User: The target is a YdhG-like domain-containing protein from Bacteroidota.

Target sequence: MHVIKRLNIKELTVIDFIYKQKGKQHELLLLLHNFITGYDNIQASIKYGIPFYSLTKPICYLNPQKKGGVELVFWNAAKMKKSLPILDMKNRKWMAGITYTDISNLDFELLDEIIQESISADPSIGIKKSSK

Starting antibody Fv, with heavy (H:) and light (L:) chains each numbered sequentially: VH: QVQLKQSDAELVKPGASVKISCKASGYNLKFFDTHWVKQKPEQGLDWIGYIKIKRGTTKYNEKFKDKVTLTADKSSSTASMHLNSLTSEDSAVYFCKRQLYIFSYWGQGTTLTVSS VL: DILMTQSHKFMSTSVGDRVSITCKASQDVRYQLAWYQQKPGRSPKVLIYSFSFRYTGVPDRFTGSGSGTDFTLTISNVQSEDLTDYFCQQGMRYPLTFGVGTKLELK

Predicted structure:
């Protein structure tokens, strides 16, 4: 029911990706997409086949899981001292995430704190454009 | 349990101003957009605009931008709509709606009657 | 502004029947179409979001279909409580706009 905030082709491809998903994954992706894009200047795009959310560089991405649920992964989680203890690094060295299986279990206050820290951990502008 | 409570019905004179409020209880709605909608009797719905409670960011339908001012108080989870320079054309039921995409909650409506 | 047209203000049906209510957008609204039910004196209730997804708690006799500009709300096995007002709303572009509604009545 939200209007797409801007006529951005990259965000429209993210919306198309989300509508291809079914059941609880569709609901989770849609909710998380709207929550994340509610922060100023965040751009949504498809990278590596999944939704990415970026300022000057990636902040986080949404990865629907084969077993169900959606993992929200933070690009610079290793620098996010307050949030890192509640995130799962798995076998990753810099990134860590949290997996949601049902929209009723989202803690919006906690998620806001994590996203704010992720934004604050953004090191420098411009570097991410040169790396792609 | 989430409940949205709007302020009581108002009977006002032409030229006056009025404030209609929309308060949430049951959980924190600061991340939800608060939309406002006008419904005249036996007629369709007109979207007035929204406000984001957390940041106070607003968006207005152009046809209401000189009539309406939207405000929010994050600490009380209350959004308010201020209508100025009232005329009989402003007589309607006004709804607030809190929205975070698939989460959607409507207030009960506030009837405004502008009578000379 | 995107004009939302519901061609029938009134439709007659019987309990147990199947009825289809239509909505046409003046421009492509992609997935951003919702259907609402409104009973007299009450606030609207969302039935369908994203043109075809049923909102939580909505009976499966309500189905949404369509694409782009042409959308349909289908009610199978109409119940007496379904004899009320239905309208569509597009969420693709501001200002958000609504159809004027279709009242479903007993034949």
């Amino acid at each position: 029911m939200h209007v797409i905030k801007r006529l951005n082709i990259k965000e429209l491809t993210v919306i198309d990706f989300i509508y291809k998903q079914k059941g609880k994954q569709h609901e989770l992706l849609l909710l998380l997409h709207n929550f994340i894009t509610g922060y100023d200047n965040i751009q949504a795009s498809i990278k590596y086949g999944i939704p990415f959310y970026s300022l000057t560089k990636p902040i986080c991405y949404l990865n629907p899981q084969k077993k169900g649920g959606v993992e929200l992964v933070f690009w610079n989680a290793a620098k996010m001292k307050k949030s890192l203890p509640i995130l799962d690094m798995k076998n990753r060295k810099w990134m860590a995430g949290i997996t949601y299986t049902d929209i009723s279990n989202l803690d919006f206050e906690l998620l806001d704190e994590i996203i704010q820290e992720s934004i604050s951990a953004d090191p420098s502008i411009g570097i991410k454009k040169s790396s792609k | 349990q989430v409940q949205l409570k709007q302020s009581d019905a108002e009977l006002v004179k032409p030229g006056a101003s009025v404030k209609i409020s929309c308060k949430a209880s049951g959980y924190n709605l600061k991340f939800f957009d608060t939309h406002w909608v006008k419904q005249k009797p036996e007629q369709g719905l007109d979207w007035i605009g929204y406000i984001k409670i957390k940041r106070g960011t607003t968006k207005y339908n152009e046809k209401f931008k000189d009539k309406v001012t939207l405000t929010a108080d994050k600490s009380s989870s209350t959004a308010s709509m201020h209508l100025n320079s009232l005329t009989s054309e402003d007589s309607a039921v006004y709804f607030c709606k809190r929205q975070l995409y698939i989460f959607s909650y409507w207030g009960q409506g506030t009837t405004l009657t502008v009578s000379s | 502004d995107i004009l939302m047209t519901q061609s029938h203000k009134f439709m007659s049906t019987s309990v147990g029947d199947r009825v289809s209510i239509t909505c046409k957008a003046s421009q492509d609204v992609r997935y951003q179409l919702a259907w609402y039910q409104q009973k007299p004196g009450r606030s609207p209730k969302v039935l369908i979001y994203s043109f075809s997804f049923r909102y939580t708690g909505v009976p499966d006799r309500f189905t949404g279909s369509g694409s782009g500009t042409d959308f349909t709300l289908t009610i199978s096995n109409v119940q007496s409580e379904d004899l009320t007002d239905y309208f569509c709303q597009q969420g693709m572009r501001y200002p958000l706009t609504f159809g004027v509604g279709t009242k479903l009545e007993l034949k």

Expert: Every structure and outcome here reflects a computational prediction of the interface, not a laboratory measurement.

User: What does H:Phe31 to Ile do in CDR-H1?

Expert: It is predicted to be harmful. The phenylalanine lies against the target's Phe35, Phe108, Glu109 and Asp112. With isoleucine, the complex cannot be modelled reliably, so the contacts offer no explanation, though a branched side chain may be a poor substitute for a flat ring.

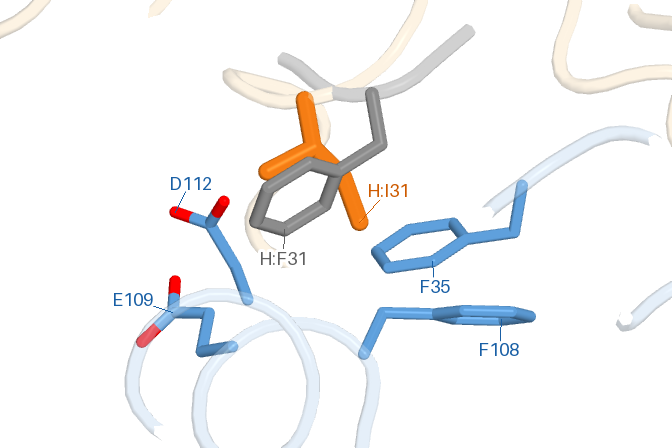
H:Phe31 to Ile, with the old side chain gray, the new one orange, and target Phe35, Phe108, Glu109 and Asp112 blue. In every panel, a dashed line is a polar contact in that particular model; the description keeps to bonds found in a majority of the models.

User: And H:Leu100 to Pro, in CDR-H3?

Expert: This mutant ranks about level with the start. Leucine rests on target Phe108, whereas proline only grazes Met1, Leu31 and Asn34. H:Phe32 picks up Phe108, which may compensate. The starting sequence remains the working design.

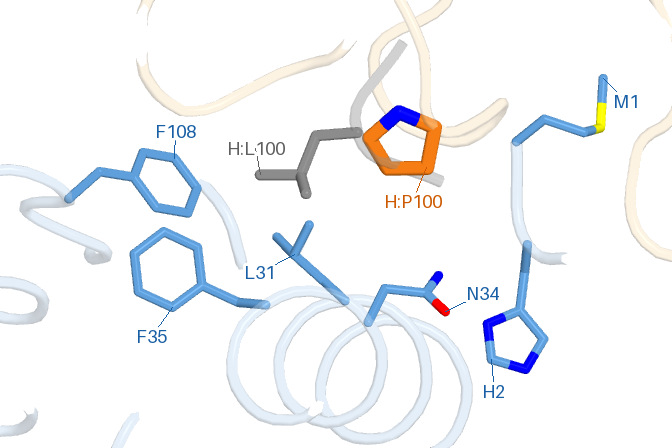
H:Leu100 to Pro, with target Met1, Leu31, Asn34 and Phe108.

User: What about H:Ile102 to Pro, in the same loop?

Expert: It is predicted to be beneficial and joins the working design. Isoleucine touches target Glu27 and Ile103, while proline settles against the helical residues Leu30 and Leu31. H:Phe32 gains Phe108, H:Leu100 reaches Asn34, and the H:Tyr101 backbone hydrogen-bonds to Asn34, although L:Tyr94 and L:Leu96 lose Val3. Proline restricts the backbone, so it may hold the loop in a shape that suits this helix.

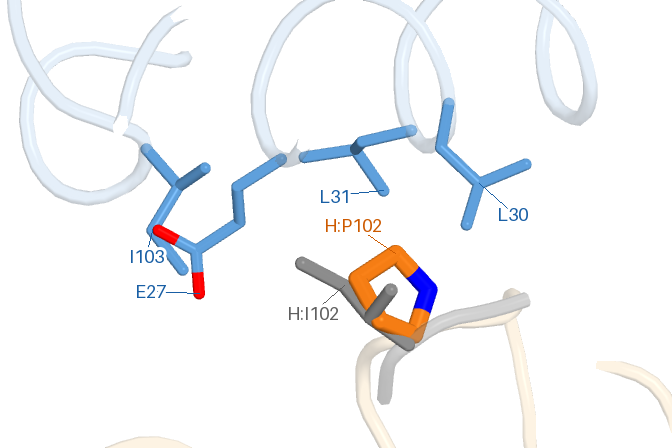
H:Ile102 to Pro, with target Glu27, Leu30, Leu31 and Ile103.

User: How does H:Phe32 to Ile fare in CDR-H1?

Expert: It underperforms in silico. The ring's contact with target Phe108 disappears, and isoleucine finds no consistent partner. The antibody also sits differently, and L:Tyr49 loses His26. The aromatic pairing probably helps set the orientation.

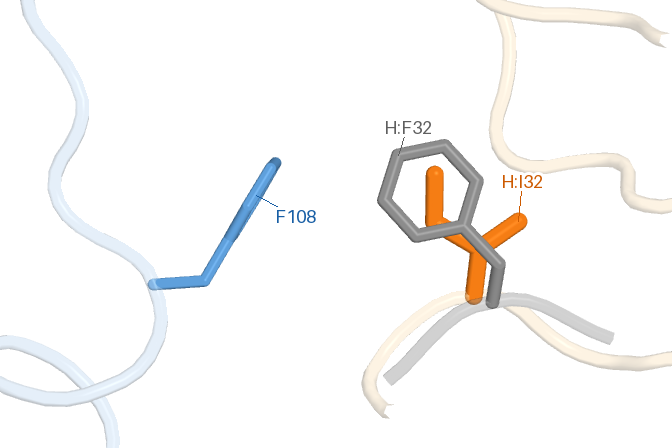
H:Phe32 to Ile, with target Phe108.

User: And H:Phe31 to Leu?

Expert: That ranks worse than the working design. Leucine keeps target Phe35, Phe108 and Asp112 but loses Glu109, and the neighboring H:Lys30 loses its salt bridge to Glu109 too. Together with the isoleucine mutant, this suggests that the site needs the breadth of a ring as well as hydrophobicity.

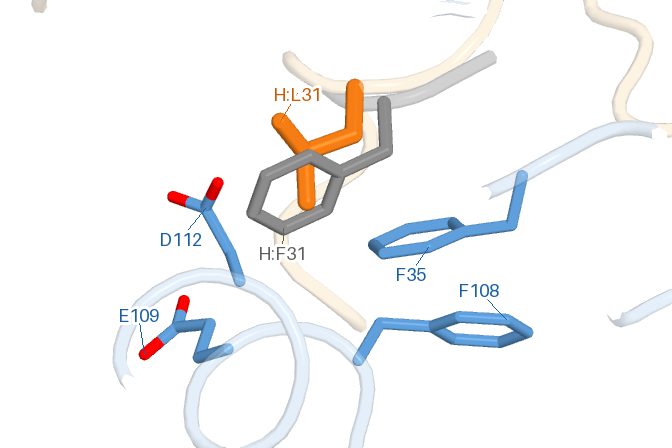
H:Phe31 to Leu, with target Phe35, Phe108, Glu109 and Asp112.

User: What happens with L:Gln32 to Glu, in CDR-L1?

Expert: The replacement is predicted to be helpful and is carried forward. Glutamine has no persistent target contact, and glutamate just brushes Met1, Ile15 and Tyr19. It adds a negative charge at nearly the same size, but such faint contacts do not explain the gain.

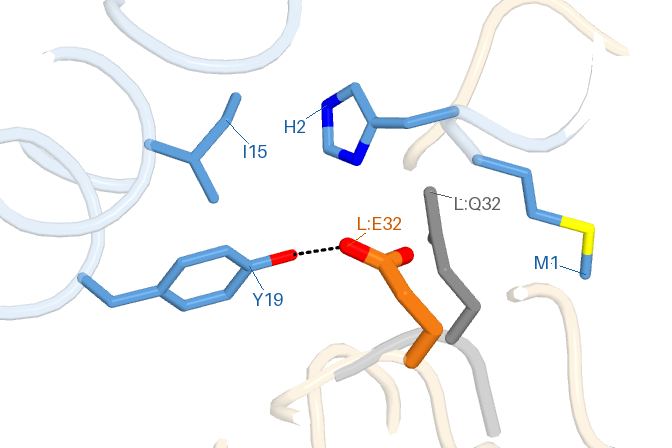
L:Gln32 to Glu, with target Met1, Ile15 and Tyr19.

User: How about L:Ser50 to Asn, in CDR-L2?

Expert: The prediction is that it is deleterious. Serine both nestles against target Tyr19 and hydrogen-bonds to it. Asparagine gives that up for a hydrogen bond to His26, and the mutant falls behind even though H:Tyr27 gains Phe108. The smaller polar side chain seems to fit better beside Tyr19.

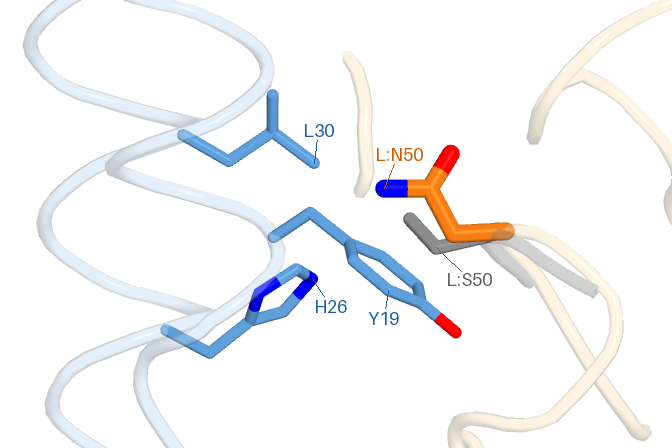
L:Ser50 to Asn, with target Tyr19, His26 and Leu30.

User: What does L:Tyr31 to Asp do in CDR-L1?

Expert: It ranks far worse. Tyrosine covers Ile15, Asp16 and Tyr19 along a target helix and hydrogen-bonds to Asp16. Aspartate retains only the Tyr19 contact. Lost surface and a negative charge near Asp16 are the likely costs, and new contacts from H:Tyr27 to Leu106 and Phe108 do not offset them.

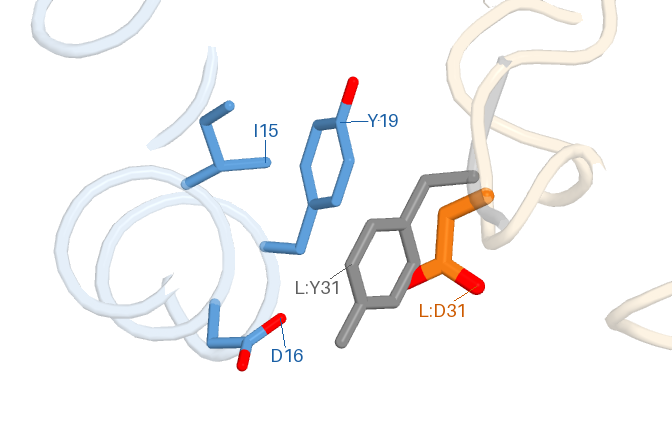
L:Tyr31 to Asp, with target Ile15, Asp16 and Tyr19.

User: And H:Pro102 to Lys?

Expert: Lysine is predicted to be harmful. It leaves proline's place against target Leu30 and Leu31 and only skims Glu27 and Ile103. The antibody repositions, with H:Tyr101 gaining Leu31 but losing its backbone hydrogen bond to Asn34, and L:Tyr49 losing Leu30. A flexible, charged residue appears ill suited to this largely nonpolar patch.

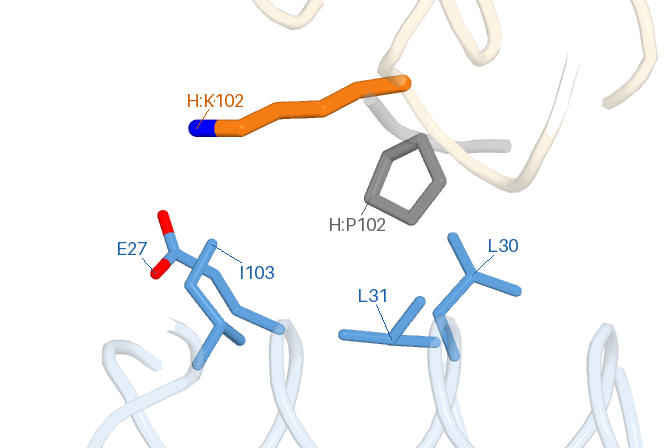
H:Pro102 to Lys, with target Glu27, Leu30, Leu31 and Ile103.

User: What about its neighbor, H:Tyr101 to Leu?

Expert: This mutant outperforms the working design in silico and takes its place. Leucine drops tyrosine's contact with target Met1 but keeps Leu30 and the backbone hydrogen bond to Asn34, which needs no ring. H:Pro102 now also reaches Glu27 and Ile103, so the smaller side chain may let the loop sit closer.

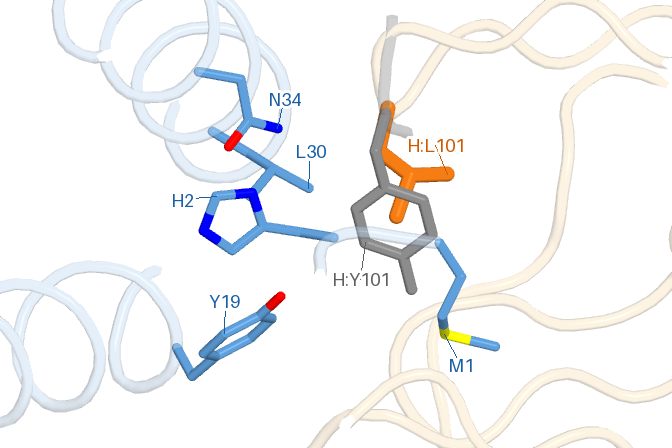
H:Tyr101 to Leu, with target Met1, Leu30 and Asn34.

User: How does H:Pro102 to Asp compare?

Expert: It is predicted to be strongly deleterious. Proline now contacts target Glu27, Leu30, Leu31 and Ile103, while the aspartate mutant yields no dependable arrangement to inspect. Plausibly, a carboxylate is costly to bury among nonpolar residues and is repelled by Glu27. Both charges have now underperformed here.

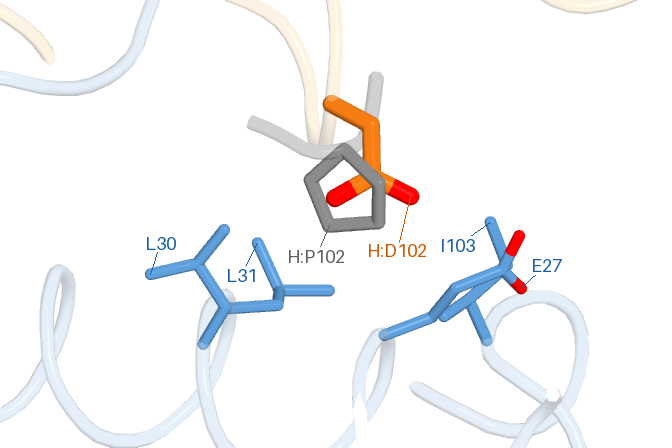
H:Pro102 to Asp, with target Glu27, Leu30, Leu31 and Ile103.

User: And H:Lys54 to Arg, in CDR-H2?

Expert: That is predicted to be neutral, so lysine stays. Either residue forms a salt bridge with target Asp112, suggesting that the charge matters more than the shape. L:Met92 gains a contact with Leu7, to no clear benefit.

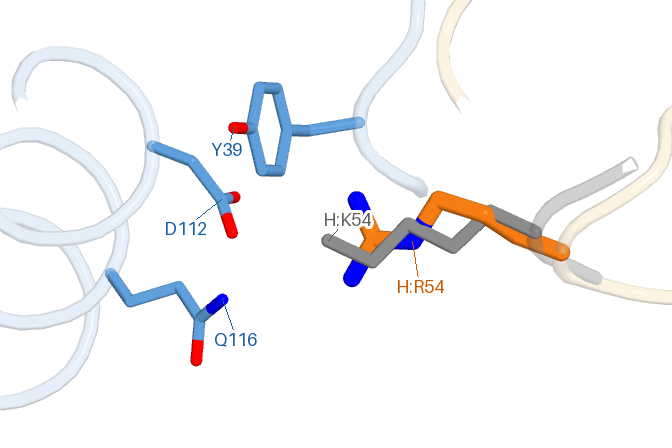
H:Lys54 to Arg, with target Tyr39, Asp112 and Gln116.

User: What does L:Leu96 to Trp do in CDR-L3?

Expert: The ranking hardly moves, and leucine is retained. Neither side chain maintains contact with the target, so the extra bulk apparently adds nothing to the interface.

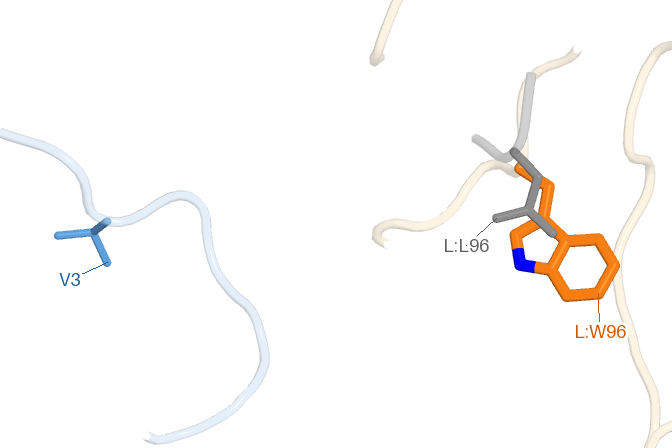
L:Leu96 to Trp, with target Val3.

User: How about L:Phe53 to Tyr, in CDR-L2?

Expert: It is predicted to be harmless, but is not adopted. Both rings lie against target Tyr19 and His26. The added hydroxyl hydrogen-bonds to the Tyr19 backbone, while H:Pro102 loses Ile103, and these changes may cancel.

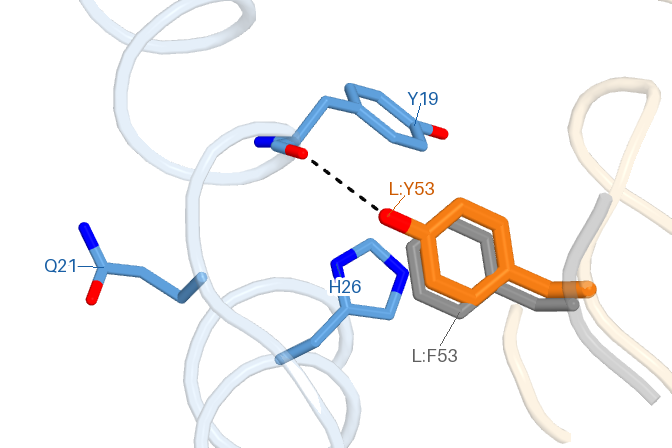
L:Phe53 to Tyr, with target Tyr19, Gln21 and His26.

User: And L:Ala34 to Ile, in CDR-L1?

Expert: It ranks about the same, so alanine remains. This position touches target Met1 in the starting design, but by now neither alanine nor isoleucine engages the target consistently, which probably explains the indifference.

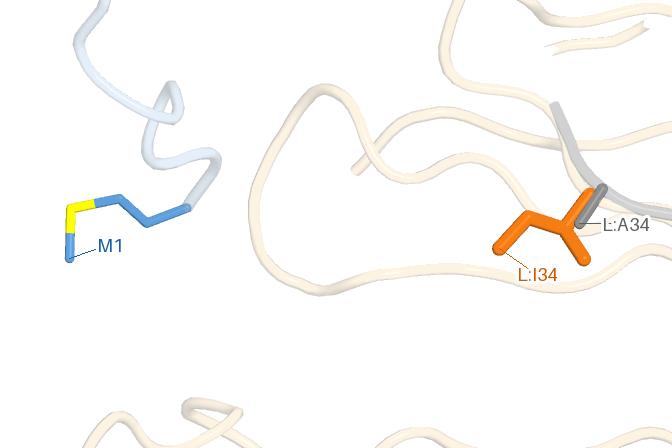
L:Ala34 to Ile, with target Met1.

User: What happens with L:Phe53 to His?

Expert: The predicted effect is neutral, leaving the working design unchanged. Histidine preserves the contacts with target Tyr19 and His26 and adds a hydrogen bond to His26. All the rings tried here perform alike, so the flat surface seems to count for more than an extra polar bond.

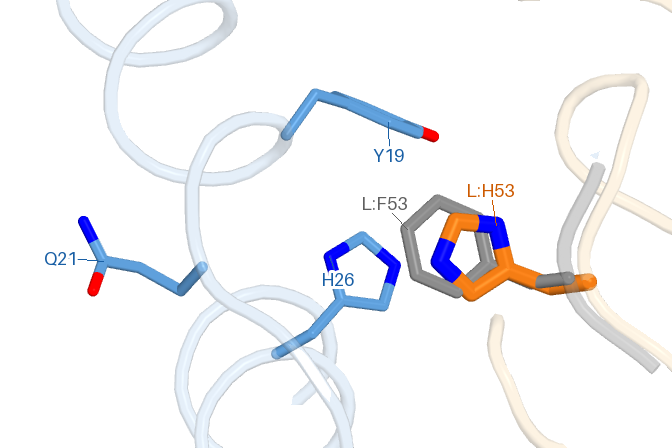
L:Phe53 to His, with target Tyr19, Gln21 and His26.

User: What about H:Lys30 to Arg, in CDR-H1?

Expert: It performs on a par in silico and is not kept. Lysine forms a salt bridge with target Glu109, and arginine bridges both Glu109 and Asp112. Meanwhile H:Pro102 loses Leu30, possibly offsetting the added pairing.

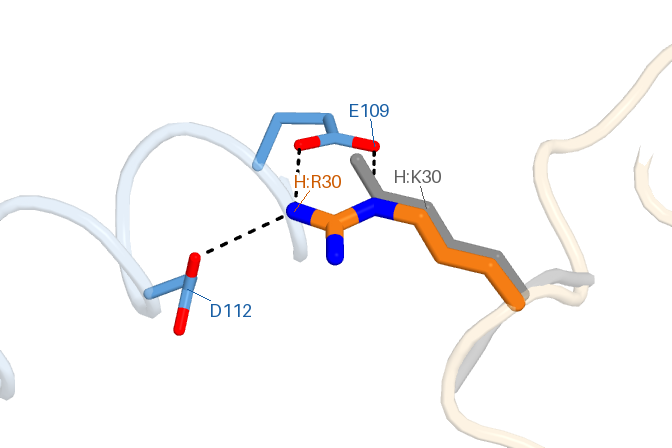
H:Lys30 to Arg, with target Glu109 and Asp112.

User: Which design comes out best, and what does this target want?

Expert: The best carries H:Ile102 to Pro, L:Gln32 to Glu and H:Tyr101 to Leu. It ranks far better than the start, and its interface is predicted with confidence.

Its sequence is: VH: QVQLKQSDAELVKPGASVKISCKASGYNLKFFDTHWVKQKPEQGLDWIGYIKIKRGTTKYNEKFKDKVTLTADKSSSTASMHLNSLTSEDSAVYFCKRQLLPFSYWGQGTTLTVSS VL: DILMTQSHKFMSTSVGDRVSITCKASQDVRYELAWYQQKPGRSPKVLIYSFSFRYTGVPDRFTGSGSGTDFTLTISNVQSEDLTDYFCQQGMRYPLTFGVGTKLELK

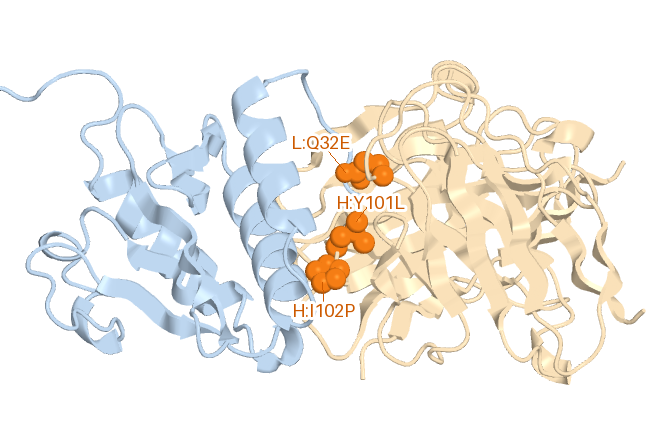
The whole final complex, with the target pale blue, the binder pale orange and the side chains that differ from the start as orange spheres.

The predictions favor a nonpolar CDR-H3 against the target's Leu30, Leu31, Ile103 and Phe108. That means proline at H:102, flanked by H:Phe103 and by leucine at H:101, whose backbone bonds to Asn34. They also favor phenylalanine at H:31, against Phe35 and Phe108, and at H:32, against Phe108. Nearby, either lysine or arginine at H:30 and H:54 pairs with the acidic Glu109 and Asp112.

On the light chain, the predictions favor surrounding target Tyr19 with tyrosine at L:31, serine at L:50 and an aromatic ring at L:53, while L:Arg30 pairs with Asp16. Glutamate is preferred at L:32, for unclear reasons.

They disfavor charge at H:102, aliphatic substitutes for the CDR-H1 phenylalanines, aspartate at L:31 and asparagine at L:50. Extra bulk at L:34 or L:96 and extra hydrogen bonds from L:53 bring no predicted gain.